The starting design is a nanobody modelled against bacterial photoactive yellow protein, with all three of its binding loops (CDRs) meeting the target.

Target sequence: MKISDNGLPTWLDANTDEAYDDLDFGIVRMDYRGIITAYNSAESALSGVTKENAIGKHFFTQVAPCTNNFMVAERYKEEELDEVIPYMFTYVTKPTKVELRLIKAKNGNQYLLAHKA

Starting nanobody: EVKLVESGGGLVQPGGSLRLSCAASGRDISFLLMGWYRQTPGKQRDLVAGIDQFGNTKYGDSVKGRFTISRDNTKNTVYLQMNSLKPEDTAVYYCAAAELVSLRPDEYDYWGQGTQVTVSS

Numbering is sequential along each chain, without an antibody scheme. The binder surrounds target Phe70 with Leu33 from CDR1, Asp52 and Lys58 from CDR2, and Val101 and Leu103 from CDR3. Nearby, binder Leu100 rests against target His58, Phe60 and Thr61, and binder Glu107 forms a salt bridge with target Lys77.

All structures and binding effects here are inferred by computation, not measured. Each variant carries substitutions in the binder and is compared with the template, the best design so far.

## Positions 57 and 99

What happens on changing threonine 57 to valine and glutamate 99 to glycine?

Prediction: The variant ranks far lower, with no reliable pose. Thr57 in CDR2 only grazes target Phe70, while Glu99 in CDR3 hydrogen-bonds through its backbone to target Asn68. Glycine may loosen that backbone, though the two effects cannot be separated.

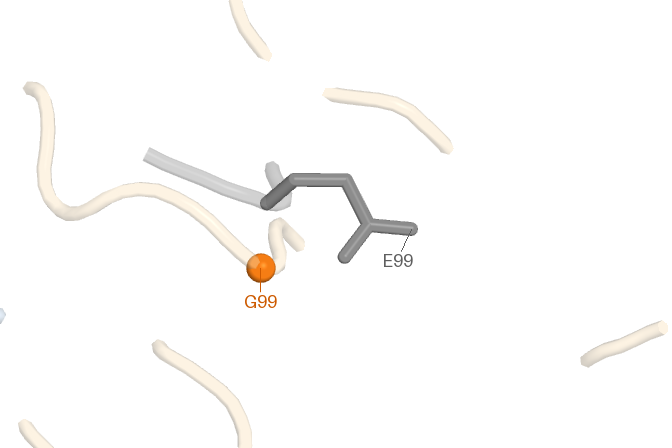
Glutamate 99 to glycine, with the old side chain gray and the new orange; target residues, blue in other close-ups, are too distant to appear. Here and below, any dashes link polar atoms that lie close in one sampled model; some don't hold up in repeat predictions, and the text doesn't count them.

## Position 54

How does phenylalanine 54 to leucine fare?

Prediction: Predicted affinity rises, and this becomes the template. In CDR2, phenylalanine lies against target Cys66 and Asn69, while leucine keeps only Asn69. The contacts alone do not explain the gain.

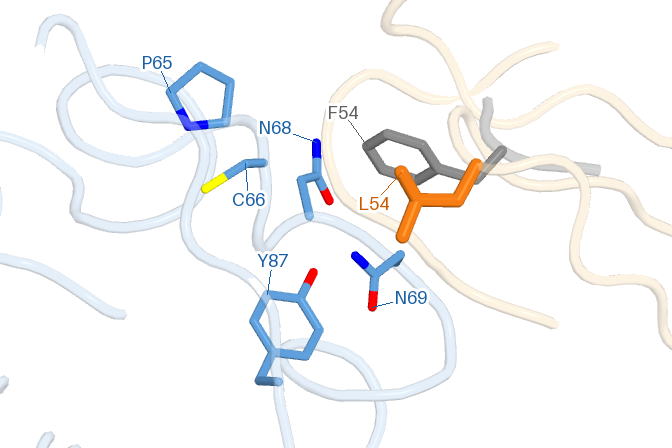
Phenylalanine 54 to leucine, near target Cys66 and Asn69.

## Positions 100 and 102

What about leucine 100 to aspartate with serine 102 to aspartate?

Prediction: The pair is expected to hurt badly, leaving the pose uncertain. Leu100 covers target His58, Phe60 and Thr61, whereas Ser102 merely brushes target Glu74 and Lys77. Burying a charge in leucine's place is probably costly, and Asp102 might repel target Glu74.

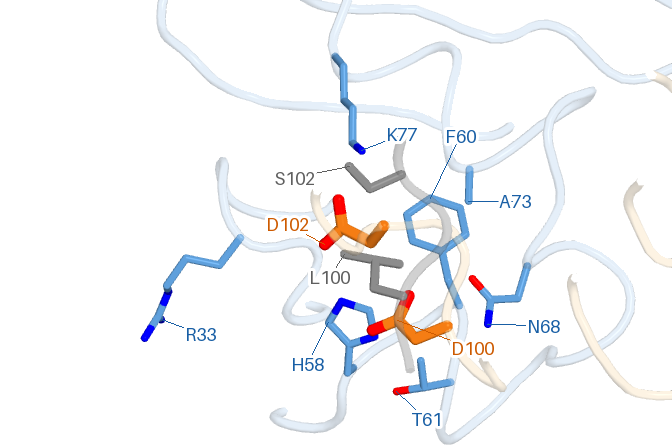
Leucine 100 and serine 102 to aspartate, near target His58, Phe60, Thr61 and Lys77.

## Positions 53 and 99

How do glutamine 53 to phenylalanine and glutamate 99 to aspartate affect the complex?

Prediction: They are predicted to destabilize it severely, and no dependable pose emerges. In the template, Gln53 of CDR2 hydrogen-bonds to the target backbone at Pro65 and Asn68, which a phenyl ring cannot do. Asp99 may also disturb its own backbone bond to target Asn68.

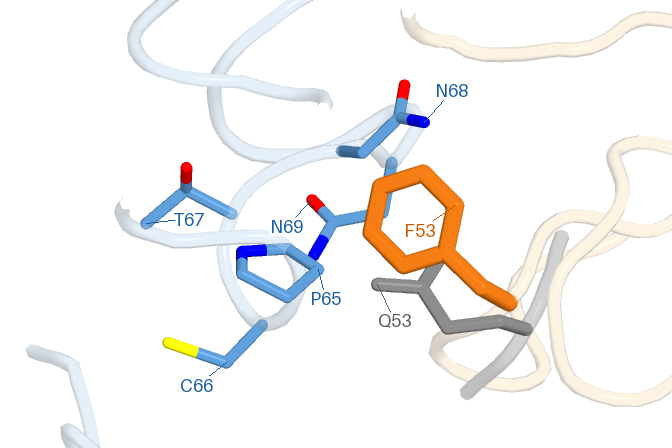
Glutamine 53 to phenylalanine, overlaid on the earlier pose beside target Pro65 and Asn68.

## Positions 50 and 100

What follows from glycine 50 to leucine plus leucine 100 to phenylalanine?

Prediction: The ranking is essentially unchanged, so the template stays. Leu50 in CDR2 presses on target Phe70, which glycine hardly reaches, and Phe100 keeps leucine's partners while adding target Lys77. Binder Gln53 gains packing against target Asn69, but binder Val101 loses its packing against target Asn68. Added contact need not improve a design.

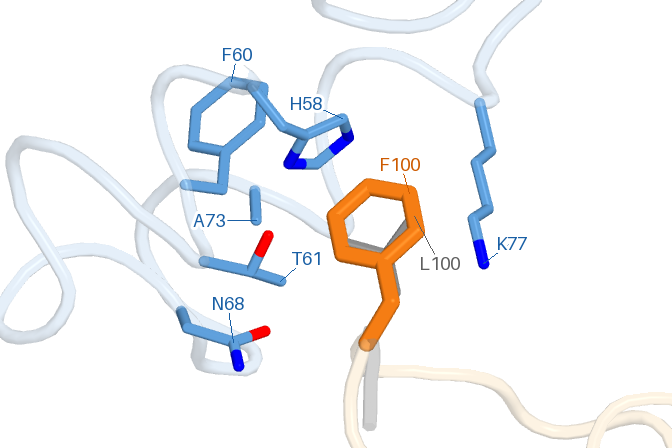
Leucine 100 to phenylalanine, near target His58, Phe60, Thr61 and Lys77.

## Positions 51 and 100

Where does isoleucine 51 to leucine with leucine 100 to valine rank?

Prediction: It ranks much lower, without a trustworthy pose. Ile51 scarcely meets target Phe70, so its replacement may act through CDR2's shape. Valine may be too short to cover target His58, Phe60 and Thr61. Either substitution could be responsible.

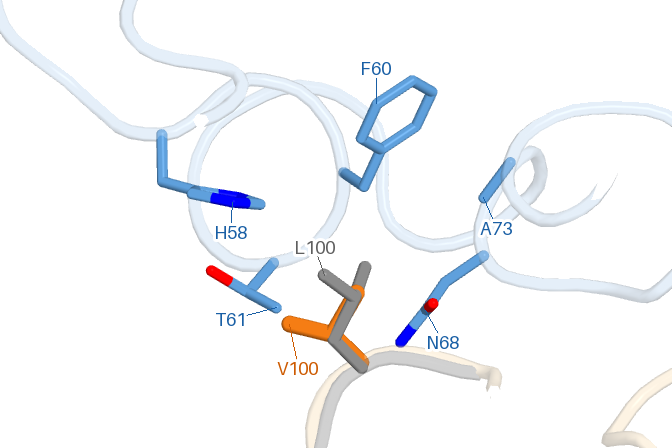
Leucine 100 to valine, near target His58, Phe60 and Thr61.

## Position 53

What does glutamine 53 to tyrosine do?

Prediction: Predicted affinity falls sharply. Tyrosine keeps the hydrogen bond to the target backbone at Pro65, trades the one at Asn68 for Cys66, and lies against both Pro65 and Cys66. This stretch of target loop may suit a slim polar side chain better than a ring.

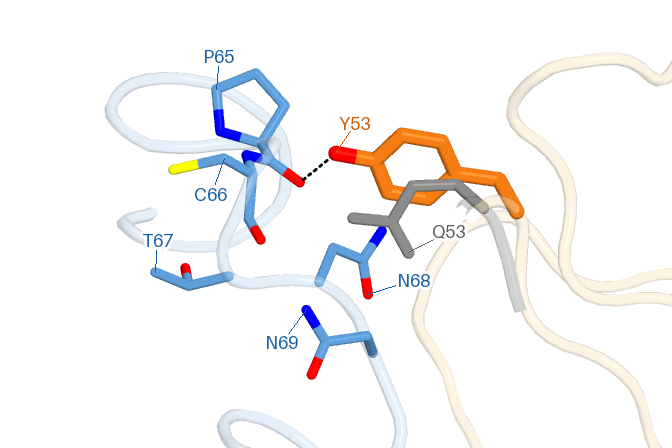
Glutamine 53 to tyrosine, beside target Pro65, Cys66 and Asn68.

## Positions 33 and 101

What comes of leucine 33 to phenylalanine and valine 101 to asparagine?

Prediction: A weaker binder is expected. Phe33 still touches target Phe70. Asn101 adds hydrogen bonds to target Glu74 and Lys77 but gives up valine's packing against Ala73 and Glu74 on that helix. The new bonds may not repay the lost nonpolar contact, although Phe33 could also contribute.

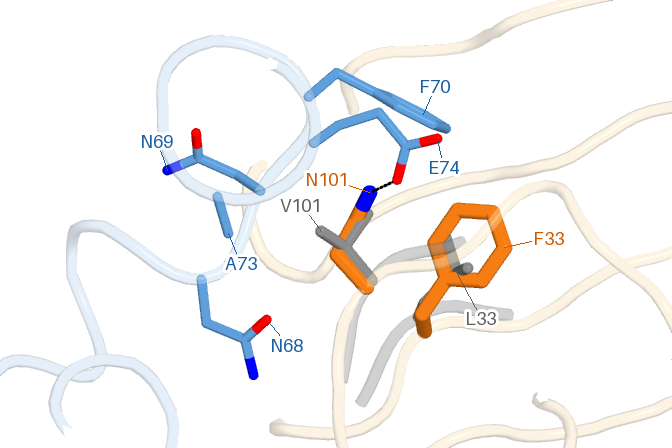
Valine 101 to asparagine and leucine 33 to phenylalanine, near target Phe70, Ala73 and Glu74.

## Positions 50 and 58

How about glycine 50 to valine with lysine 58 to arginine?

Prediction: The pair is predicted to stabilize the complex, and both join the template. Val50 makes fuller contact with target Phe70 than glycine does, and Arg58 keeps lysine's contact there. Arginine's flat, charged tip often suits aromatic rings, but neither substitution is tested alone.

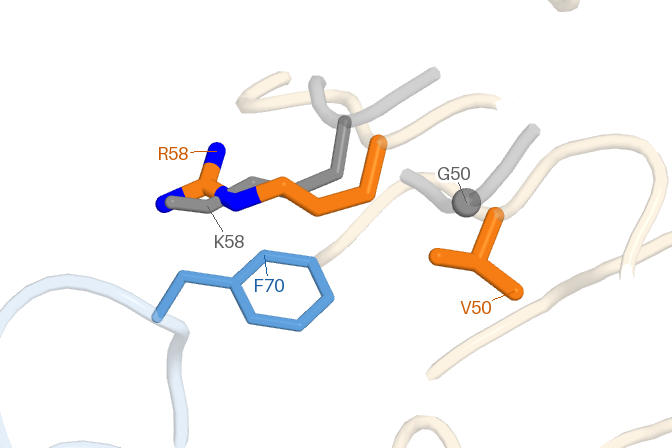
Lysine 58 to arginine and glycine 50 to valine, around target Phe70.

## Position 52

What is the effect of aspartate 52 to isoleucine?

Prediction: The variant ranks far lower. Isoleucine still meets target Asn69 and Phe70 but cannot make aspartate's hydrogen bond to the Phe70 backbone. Binder Leu33, Gln53 and Leu54 also lose contacts, suggesting that this bond positions the surrounding loops.

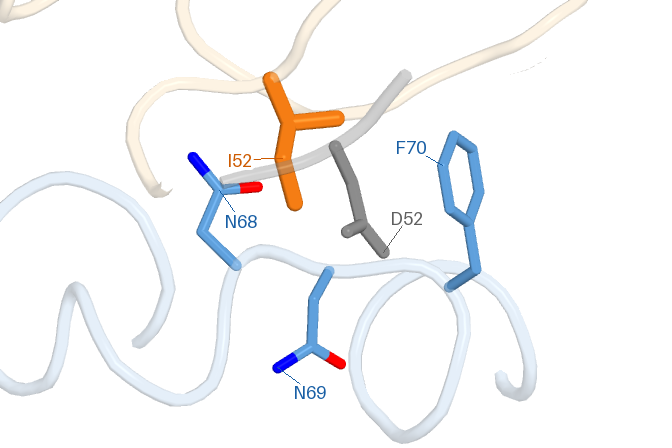
Aspartate 52 to isoleucine, beside target Asn68, Asn69 and Phe70.

## Positions 30 and 100

How does serine 30 to arginine fare alongside leucine 100 to aspartate?

Prediction: Predicted affinity falls steeply, and the binder cannot be placed reliably. Ser30 in CDR1 has no consistent target contact to lose. Suspicion again falls on a charge facing target His58, Phe60 and Thr61, though Arg30 is not ruled out.

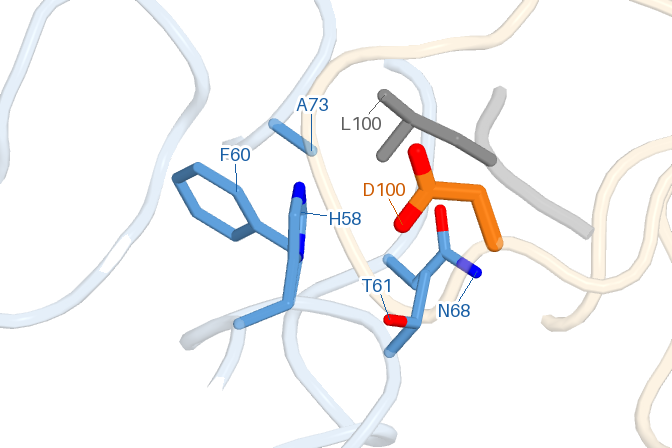
Leucine 100 to aspartate, overlaid on the earlier pose near target His58, Phe60 and Thr61.

## Position 100

What happens with leucine 100 to isoleucine?

Prediction: It is expected to hurt. Isoleucine retains target Phe60 and Thr61 but loses His58. Since the two side chains match in size and are similarly oily, the position of the branch probably matters.

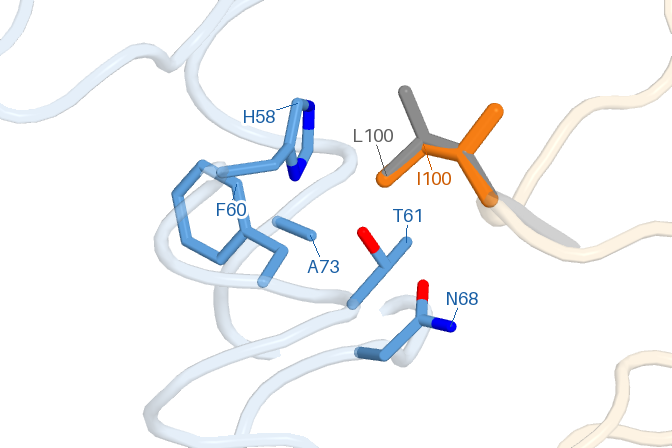
Leucine 100 to isoleucine, near target His58, Phe60 and Thr61.

## Position 99

Where does glutamate 99 to proline rank?

Prediction: It ranks much lower. The backbone hydrogen bond to target Asn68 persists, so the contacts offer no explanation. Proline's rigid ring may strain CDR3.

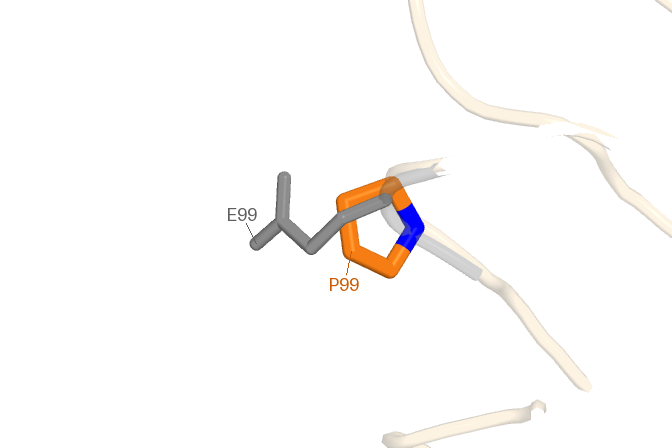
Glutamate 99 to proline, with no target residue near enough to draw.

## Positions 54 and 100

What follows from leucine 54 to phenylalanine with leucine 100 to asparagine?

Prediction: A far weaker binder is expected, with no settled pose. Phe54 reverses the earlier favorable substitution beside target Asn69. Asn100 puts a polar amide where leucine covers target His58, Phe60 and Thr61, plausibly adding to the cost.

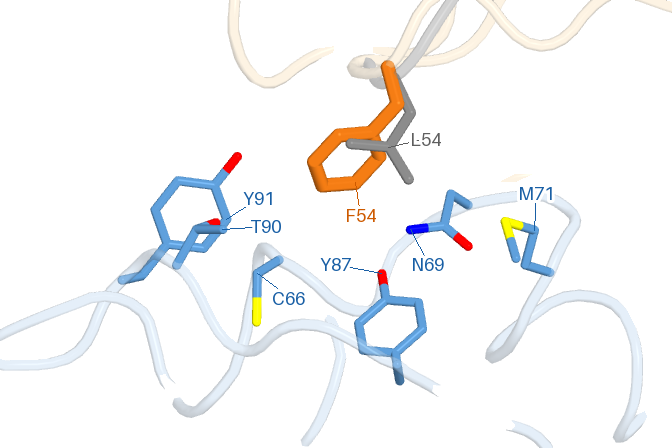
Leucine 54 to phenylalanine, overlaid on the earlier pose near target Cys66, Asn69 and Tyr87.

## Positions 33 and 50

What do leucine 33 to asparagine and valine 50 to glycine do together?

Prediction: They are expected to help, and the variant becomes the template. Both positions give up packing against target Phe70, while Asn33 gains a hydrogen bond to target Asn68 and binder Asn56 reaches target Met71. Binder Gln53 and Val101 lose hydrogen bonds to target Pro65 and Lys77, respectively. The new contacts may outweigh these losses, but the credit belongs to the pair.

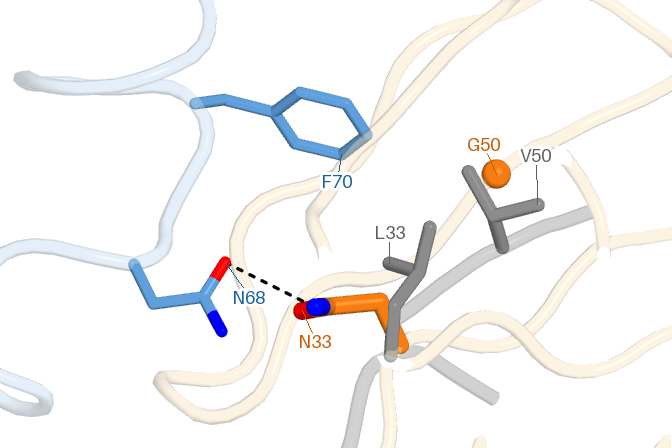
Leucine 33 to asparagine and valine 50 to glycine, near target Asn68 and Phe70.

## Position 102

How does serine 102 to histidine affect the complex?

Prediction: It is predicted to destabilize the complex greatly, leaving no credible pose. This CDR3 serine only skims target Phe70 and Glu74, so lost contact explains little. There may be too little room for a ring.

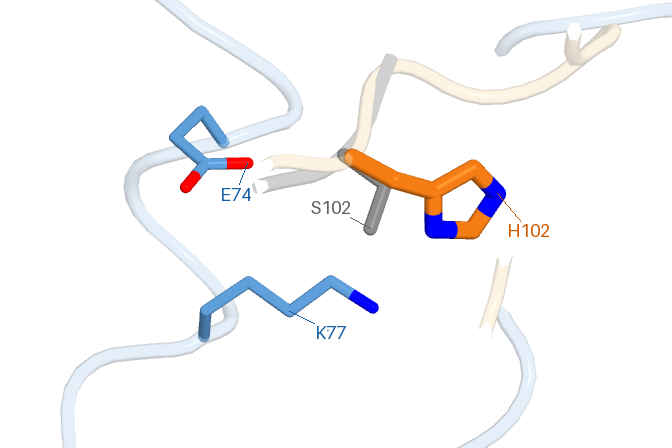
Serine 102 to histidine, near target Glu74 and Lys77.

## What the target wants

The best design ranks far higher than the start and has a confidently predicted interface. It carries leucine 33 to asparagine, phenylalanine 54 to leucine and lysine 58 to arginine.

Final nanobody: EVKLVESGGGLVQPGGSLRLSCAASGRDISFLNMGWYRQTPGKQRDLVAGIDQLGNTRYGDSVKGRFTISRDNTKNTVYLQMNSLKPEDTAVYYCAAAELVSLRPDEYDYWGQGTQVTVSS

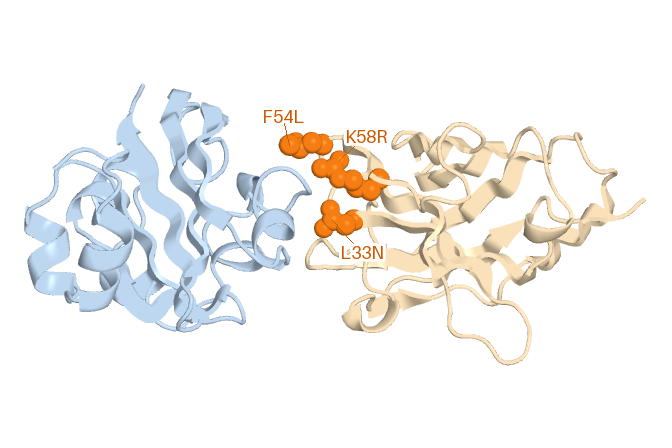
The final complex, with the target pale blue, the binder pale orange and side chains that differ from the start as orange spheres.

The predictions favor a binder that encloses target Phe70, here with Asp52, Asn56, Arg58, Val101 and Leu103, and hydrogen-bonds to the same target loop. Binder Asp52 bonds to the backbone of target Phe70, while binder Asn33 and the backbones of Glu99 and Val101 engage target Asn68. The salt bridge from binder Glu107 to target Lys77 remains, though its value is untested.

Among the binder's nonpolar positions, the predictions prefer leucine to phenylalanine at 54, and leucine at 100 to span target His58, Phe60 and Thr61. Phenylalanine at 100 appears tolerated, at least alongside Leu50.

Single substitutions argue against isoleucine at binder positions 52 and 100, tyrosine at 53, proline at 99 and histidine in place of the small Ser102. Paired substitutions suggest, less certainly, avoiding short or polar side chains at 100 and keeping 101 nonpolar.